# Problems at the interface of a nanobody and a glutathione S-transferase family protein

The target is a glutathione S-transferase family protein from unclassified Bartonella; the sequence shown may be one domain of it. Residues are numbered sequentially along each chain as given.

Target sequence: MTNIQFYTHPQSRGCTVRWMFEELGIAYDAHILDYGTTMKEQSYLDINPMGKVPAIVHNGKVVTETSAICLYLADAFFDKGLAPALCDRADYYRWSLFIAGPFESAFIDGFRKLEIKPEERIMLGYGTIEEMMTILANHLKNREFVAGDKFTAADCLVGAFCAFAIFKGGLENEILKDYCLRLSERPAYKRARAIDEALVK

Starting nanobody, the first incumbent: EVQLVESGGGLVQTGDSLRLSCAASGSTSNISTMAWFRQAPGKQRELVARVDSRGYTLYADFAKVRFTISRDTAKQTVYLQMSSLRPEDTAVYYCAVLADDRRYWGQGTQVTVSS

Computed backbone of the complex, before any changes:
Amino acid sequence: MTNIQFYTHPQSRGCTVRWMFEELGIAYDAHILDYGTTMKEQSYLDINPMGKVPAIVHNGKVVTETSAICLYLADAFFDKGLAPALCDRADYYRWSLFIAGPFESAFIDGFRKLEIKPEERIMLGYGTIEEMMTILANHLKNREFVAGDKFTAADCLVGAFCAFAIFKGGLENEILKDYCLRLSERPAYKRARAIDEALVK
Amino acid sequence: EVQLVESGGGLVQTGDSLRLSCAASGSTSNISTMAWFRQAPGKQRELVARVDSRGYTLYADFAKVRFTISRDTAKQTVYLQMSSLRPEDTAVYYCAVLADDRRYWGQGTQVTVSS
């Protein structure tokens, strides 16, 4: 038995953590929260003050932020092989943080149609969404996985957000689309999607 | 657990066609992708083309017009049809498969295109 409490919604970033659980093949207890209601209750805010999903509690340890959760789980269950050896983690950290920071920020700016003046760009740690996609695609064009030669938590993070950006966000990139489609064939991905889709009302 | 046997390389003239083959054997039921890479002297190995189990393909820009990847699932064999070959296509061509999250490589086959 694992002591993992998982707080999620089937149409949220919690789907990425569900996929991570299925890749690990570990047991967890899922709690489905609703936007505007149970996510705002004090009992949940005591776990995640932002009132957002996902969040986990593992052996009394609270972890929030999708990237932190996946990286934490990969190390907590290191024998499952979803984190690289300590000496081989450069790309693993680089691209896990790239997707959560620069890539997502650029995507949201584009989605919100923010106009950023050239002089304001010097203060930002990211470029346009087109630039962010090009950087990631150039890294992936000759690779099967984003960090080394095996699937890791970094692929779960990068693959999930890329799939959202392309298939829901309307963005186009042939290399990133191929990457997402290839990852979607994984048995754990299919199981995770089936579980969350069955929970959609 | 997967063994790859490549064939079809050789010396050809500019403008010729060449067909590379790679047969996979061993534990082949879990092959998700089959691909061709190439490596010219002094350059990094680069993707030429890839095909997954559903038949979805991805081509490098240099290959999109002149090369065709295909897969025979019954034979577990991947092919690369190369046409209108140029001297810059000279490289060692490697078969690759992804099975159970492991990439397996063939030995490589030399393609040399003379002017």

Every structure and every binding effect described here is inferred by computation, not observed in an experiment.

## The CDR3 aspartate

The binder's D101 sits in CDR3. What happens when D101K replaces this short, negative side chain with a long, positive one?

Result: D101K is predicted to bind far worse, and the incumbent stays. In the incumbent, D101 forms a salt bridge with the target's R186. For K101 the model finds no placement it can trust, so there are no new contacts to read. A likely reason is charge: lysine and R186 are both positive, so an attraction gives way to a repulsion.

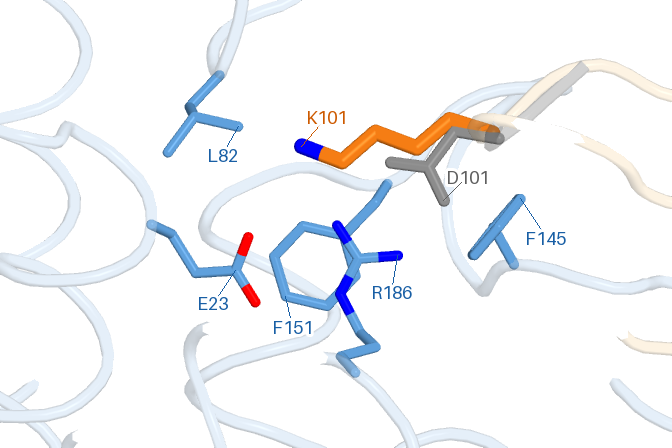
Close-up of D101K laid onto the earlier design's pose, with the old side chain in gray, the new one in orange and the target's E23, L82, F145, F151 and R186 in blue. Dashes in these pictures mark polar contacts in a single prediction; the text follows the consensus of the predictions, so the two can differ.

## The CDR2 stretch

Position 52 of the binder lies in CDR2. D52L exchanges a charged side chain for a greasy one of similar size. Does the interface gain or lose?

Result: with D52L the modelled interaction gets much stronger, and this mutant becomes the incumbent. D52 has no steady contact with the target, whereas L52 packs against the target's L181 and R182. Elsewhere, the binder's D101 now also packs against the target's F145, while R54 loses a side-chain hydrogen bond to the backbone of L181. The gain probably comes from nonpolar contact with L181, which an aspartate is poorly suited to make.

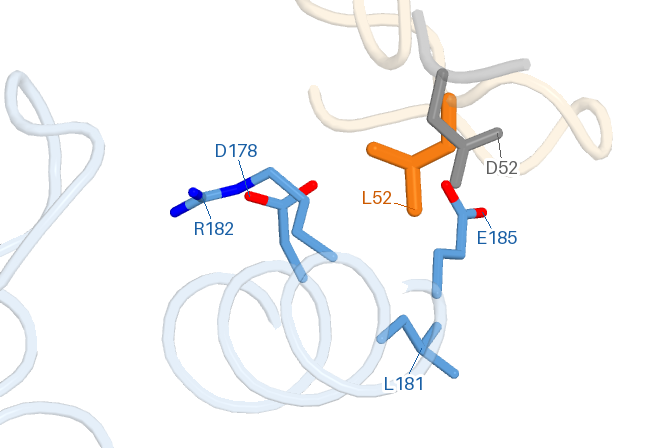
Close-up of D52L with the target's D178, L181, R182 and E185.

The next mutant carries two edits, R50Q in CDR2 and R103L in CDR3. Both remove a positive charge: one leaves a polar side chain, the other a nonpolar one. How does the pair fare?

Result: predicted affinity decreases sharply for R50Q with R103L, and the incumbent is kept. In the incumbent, R50 forms salt bridges with the target's E144 and D178 and packs against R182, despite the like charge there. R103 packs against E144 and also forms a salt bridge with it. Neither replacement is placed reliably in the model. Neutral side chains cannot form these salt bridges, which probably matters, but the pair does not show how much each edit costs.

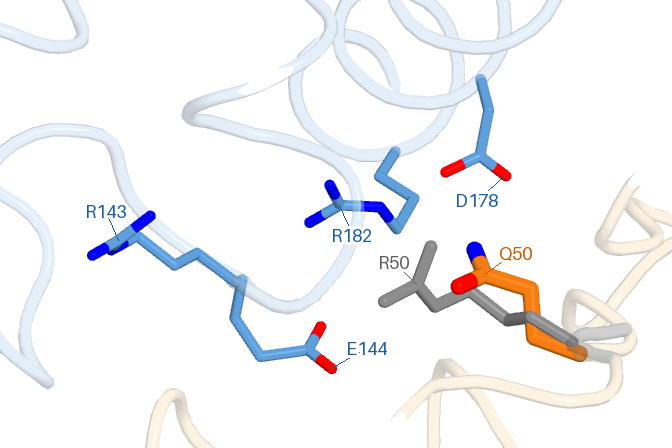
Close-up of R50Q laid onto the earlier design's pose, with the target's R143, E144, D178 and R182.

Another double mutant stays within CDR2. L52I keeps a nonpolar side chain but changes its shape, and R54Y replaces a positive side chain with an aromatic one. What would you expect?

Result: L52I with R54Y is predicted to bind worse than the incumbent, which therefore remains. The contacts alone would not suggest this. I52 still packs against the target's L181 and R182 and adds E185. R54 merely sits near K190, another positive residue, while Y54 packs against E185, makes a backbone hydrogen bond to it, and uses its side chain to bond to the backbone of S184. The new contacts look richer, so they leave the loss unexplained, and the two edits cannot be separated.

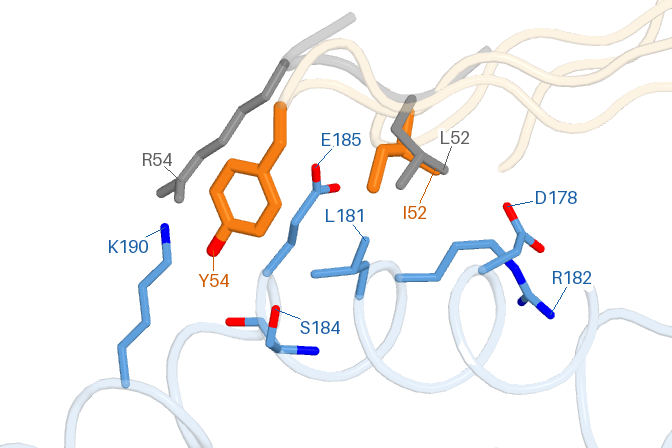
Close-up of L52I and R54Y with the target's D178, L181, R182, S184, E185 and K190.

Now position 50 is changed alone. R50E reverses the charge of the side chain. What does the reversal do?

Result: predicted binding is far weaker with R50E, and the incumbent stands. The arginine's salt bridges with the target's E144 and D178 are at stake, along with its packing against R182. The model gives no dependable position for E50. Glutamate would bring a negative charge towards two negative target residues, so repulsion is the likely problem. Because this edit is made alone, the loss belongs to position 50.

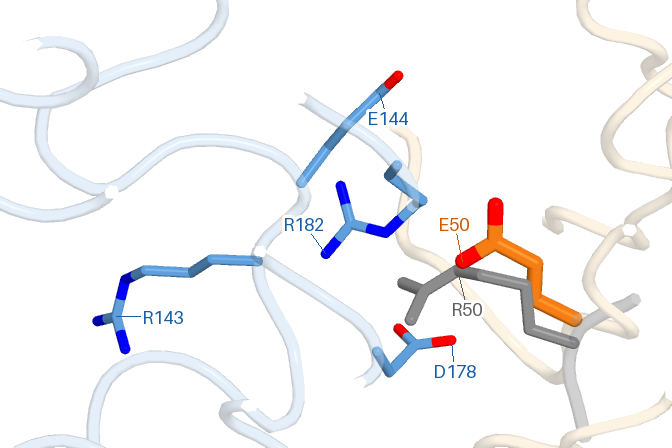
Close-up of R50E with the target's R143, E144, D178 and R182.

Further along the same stretch, L58P swaps one nonpolar side chain for a smaller, more rigid one. Is being nonpolar enough?

Result: L58P is predicted to bind far worse, so the incumbent is unchanged. L58 packs against the target's E174, I175 and D178; P58 keeps only the contact with D178. The smaller proline probably covers less of the target's surface, including the nonpolar I175. This too is a single edit, so the loss can be assigned to position 58.

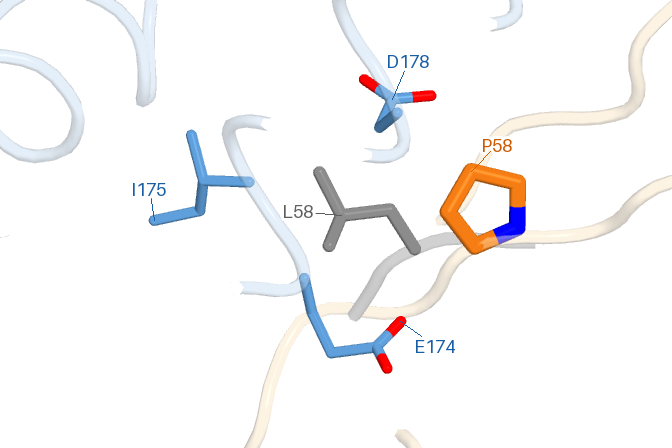
Close-up of L58P with the target's E174, I175 and D178.

The following mutant joins R50W in CDR2 to D101Y in CDR3. Each edit trades a charged side chain for a large aromatic one. Can aromatic bulk stand in for charge?

Result: the modelled interaction gets much weaker with R50W and D101Y together, and the incumbent holds its place. R50 bridges the target's E144 and D178, and D101 bridges R186 while packing against F145. The model is unsure where W50 and Y101 would go. Neither aromatic side chain carries a charge to replace those salt bridges, which is a plausible cause. The share of each edit remains unknown.

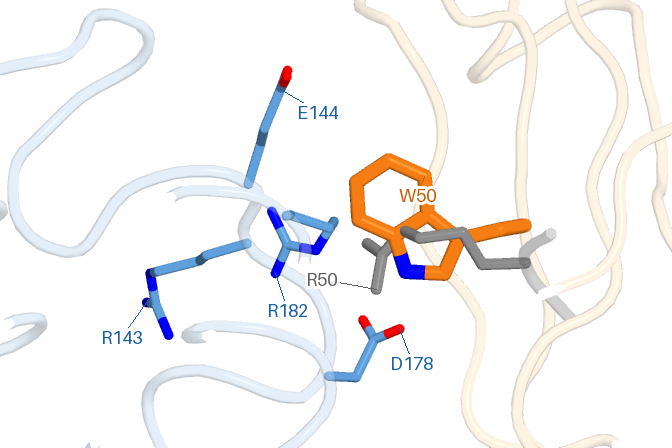
Close-up of R50W with the target's R143, E144, D178 and R182.

## CDR3 beside E144 and F145

Two conservative edits in CDR3 come together here: L98V shortens a nonpolar side chain, and R103K keeps a positive charge on a different side chain. How much do such small changes matter?

Result: predicted affinity decreases for L98V with R103K, and the incumbent is retained. L98 packs against the target's E144 and F145, but V98 reaches only E144. K103 keeps both the packing and the salt bridge that R103 makes with E144. Elsewhere, the binder's F37 gains packing against N142 and D101 loses its packing against F145. The shorter valine may give up useful nonpolar contact with F145, though this mutant does not test either edit by itself.

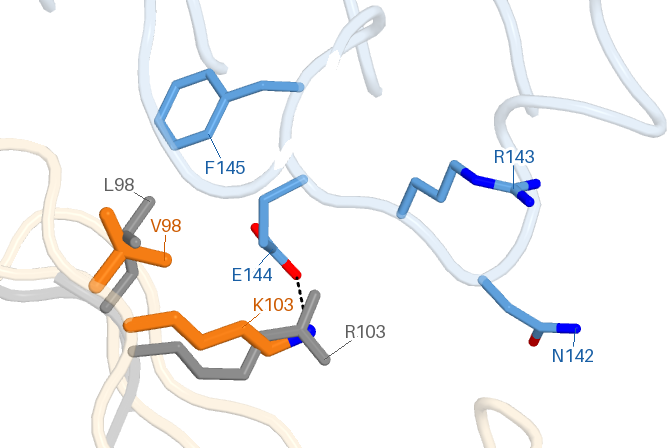
Close-up of L98V and R103K with the target's N142, R143, E144 and F145.

## CDR2 and the neighbouring CDR1

Y56T and L58H are both in CDR2. The first removes an aromatic ring, and the second puts a more polar ring in place of a nonpolar chain. What is the combined effect?

Result: Y56T with L58H is predicted to bind far worse, leaving the incumbent as it was. Y56 packs against the target's K177, D178 and L181, while L58 covers E174, I175 and D178. Neither T56 nor H58 can be positioned with confidence. Together the edits probably reduce nonpolar contact with L181 and I175. L58P has already shown that position 58 is sensitive, but this pair does not isolate position 56.

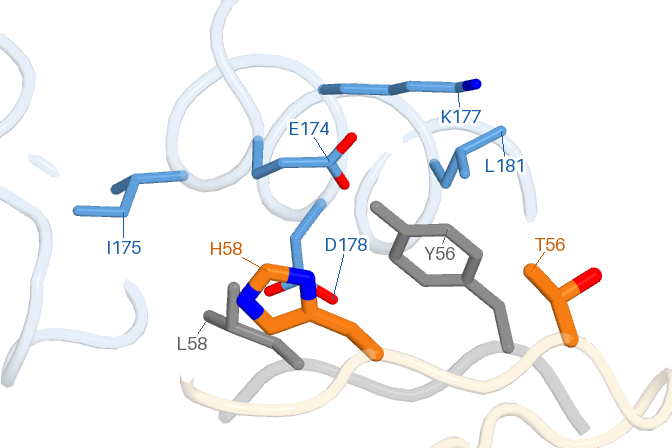
Close-up of Y56T and L58H with the target's E174, I175, K177, D178 and L181.

Next, S32P in CDR1 is paired with R50T in CDR2. One edit introduces a rigid residue; the other replaces a long, charged side chain with a short, neutral one. Where does this leave the design?

Result: predicted binding is far weaker for S32P with R50T, and the incumbent carries on. S32 has no steady contact with the target, whereas R50 has its salt bridges with E144 and D178 and its packing against R182. No trustworthy arrangement emerges for either new residue. Threonine cannot form the salt bridges, which probably contributes, but a separate cost from P32 cannot be excluded.

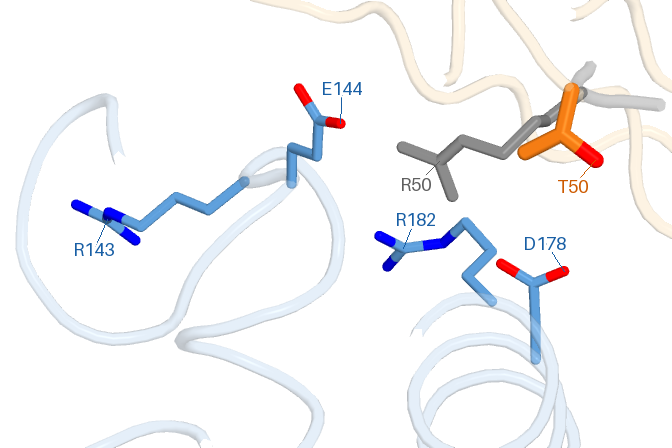
Close-up of R50T with the target's R143, E144, D178 and R182.

## CDR2 and CDR3 in combination

R54S replaces a long, positive side chain in CDR2 with a small, polar one. It arrives with R103K, the charge-preserving edit in CDR3. Does the combination help or hurt?

Result: R54S with R103K is predicted to bind better, and this mutant becomes the incumbent. R54 sits near the target's K190, where like charges face each other; S54 makes only a slight contact with E185. K103 preserves the packing and salt bridge with E144. Relief from repulsion near K190 may help, but it cannot be the whole account of position 54, since Y54 also removed the charge in a mutant that did worse.

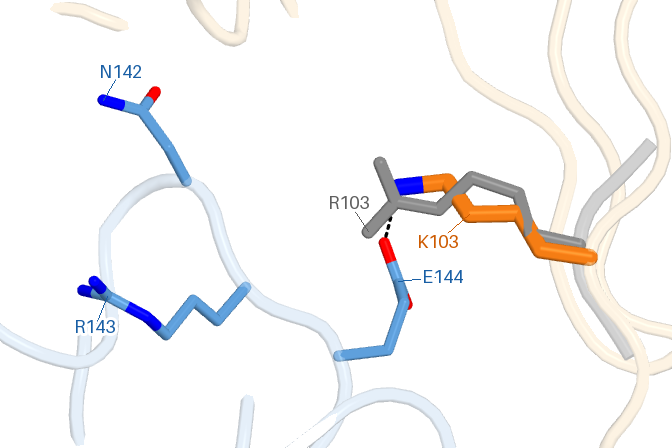
Close-up of R103K with the target's N142, R143 and E144.

K103R now restores the arginine in CDR3 while S54 stays in place. Does position 103 care which positive side chain it holds?

Result: with K103R, predicted binding is about the same, and the incumbent keeps K103. Both side chains pack against the target's E144 and form a salt bridge with it, so their shared positive charge probably explains the tie. The comparison also reaches back to the previous mutant: with R103 restored, R54S is left without its partner and the prediction hardly moves. Most of that earlier gain therefore appears to come from R54S.

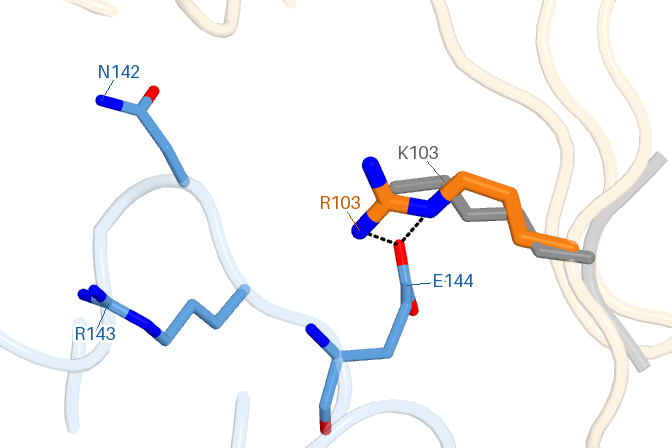
Close-up of K103R with the target's N142, R143 and E144.

The next pair is S53K in CDR2, which adds length and positive charge, and A99V in CDR3, which adds a little nonpolar bulk. What do they do together?

Result: the modelled interaction gets stronger with S53K and A99V, and this mutant is the new incumbent. The contacts do not explain why. S53 makes a hydrogen bond to the target's E185, while K53 has only a faint contact there. Neither A99 nor V99 touches the target steadily. The gain belongs to the pair, with no way to divide it.

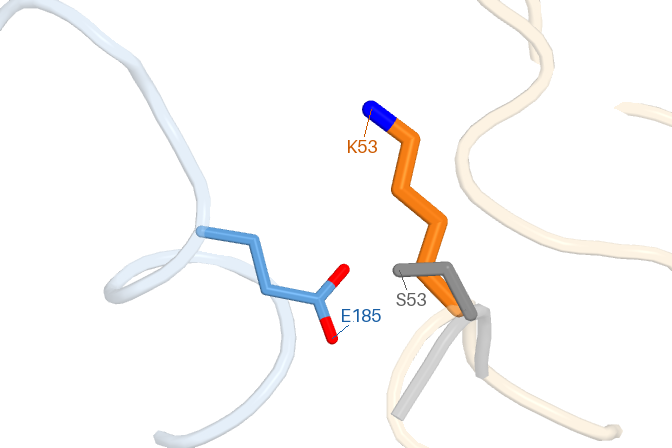
Close-up of S53K with the target's E185.

R50N in CDR2 and L98I in CDR3 follow. Asparagine is polar but neutral and shorter than arginine; isoleucine is as nonpolar as leucine but branches differently. Is this a mild pair?

Result: predicted affinity decreases sharply for R50N with L98I, and the incumbent remains. N50 makes a hydrogen bond to the target's D178 but loses both salt bridges, including the one with E144. I98 packs only against E144, where L98 also reaches F145 and R182. The whole pose shifts, and the binder's T33 loses its packing against R182. One hydrogen bond probably does not make up for the lost charge pairing, although I98 may also contribute.

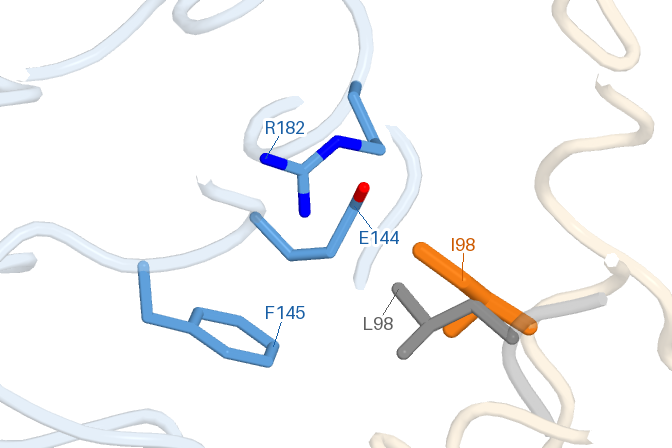
Close-up of L98I with the target's E144, F145 and R182.

## CDR1 and CDR2 across the helix

The last pair is T33Q in CDR1, which lengthens a polar side chain, and Y56H in CDR2, which exchanges one aromatic ring for a smaller, more polar one. How do they fare?

Result: T33Q with Y56H is predicted to bind worse, so the incumbent is unchanged. Q33 gives up packing against the target's R182 for a hydrogen bond to E144. Y56 packs against K177, D178 and L181, and its side chain bonds to the backbone of E174; H56 keeps only the packing against L181. R50 gains packing against R182 and S54 gains a hydrogen bond to E185, yet these do not rescue the prediction. The smaller histidine probably covers less of the target, but the effect of Q33 is not separated.

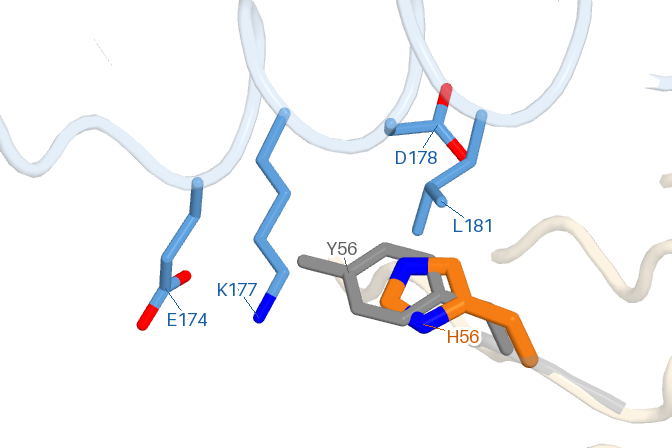
Close-up of Y56H with the target's E174, K177, D178 and L181.

## The overall best design

The best design is the incumbent carrying D52L, S53K, R54S, A99V and R103K. It is predicted to bind far better than the starting nanobody, and its modelled interface is a confident one.

Final nanobody: EVQLVESGGGLVQTGDSLRLSCAASGSTSNISTMAWFRQAPGKQRELVARVLKSGYTLYADFAKVRFTISRDTAKQTVYLQMSSLRPEDTAVYYCAVLVDDRKYWGQGTQVTVSS

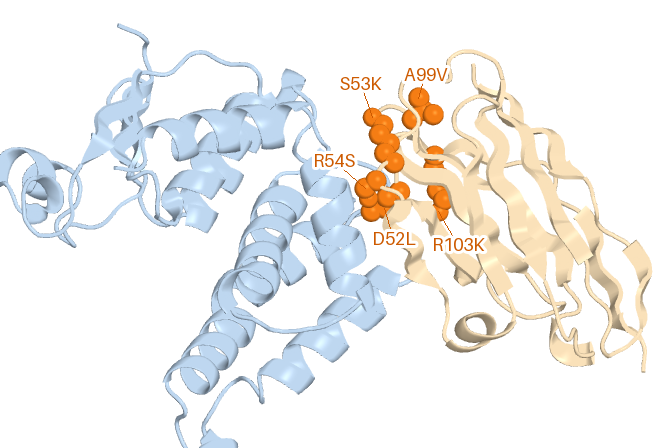
The whole final complex, with the target in pale blue, the binder in pale orange and the side chains that differ from the start as orange spheres.

## What this target wants from a binder

The predictions favor a nonpolar core in CDR2 flanked by well-matched charges. At position 52, leucine against the target's L181 and R182 is strongly preferred to aspartate; isoleucine was tried only alongside Y54, so its own effect is open. At position 58, leucine suits the surface around I175, and proline is a poor substitute. Tyrosine at 56 and leucine at 98 also look worth keeping, though their replacements were tested only in pairs.

Charge has to match the target's. Position 50 favors arginine, facing E144 and D178: glutamate alone is very costly, and every neutral replacement appears in a mutant that does far worse, always with a second edit. Position 103 needs a positive side chain for E144, and lysine and arginine serve about equally. Position 101 favors aspartate opposite R186, and lysine there should be avoided.

Near K190, serine at 54 looks better than arginine, while tyrosine remains unresolved. K53 and V99 help as a pair for reasons the contacts do not show. T33 is best left alone on present evidence, which is also paired. The broader lesson is to keep the charge pairs and the close nonpolar packing first, and to treat a longer list of contacts as no guarantee of stronger predicted binding.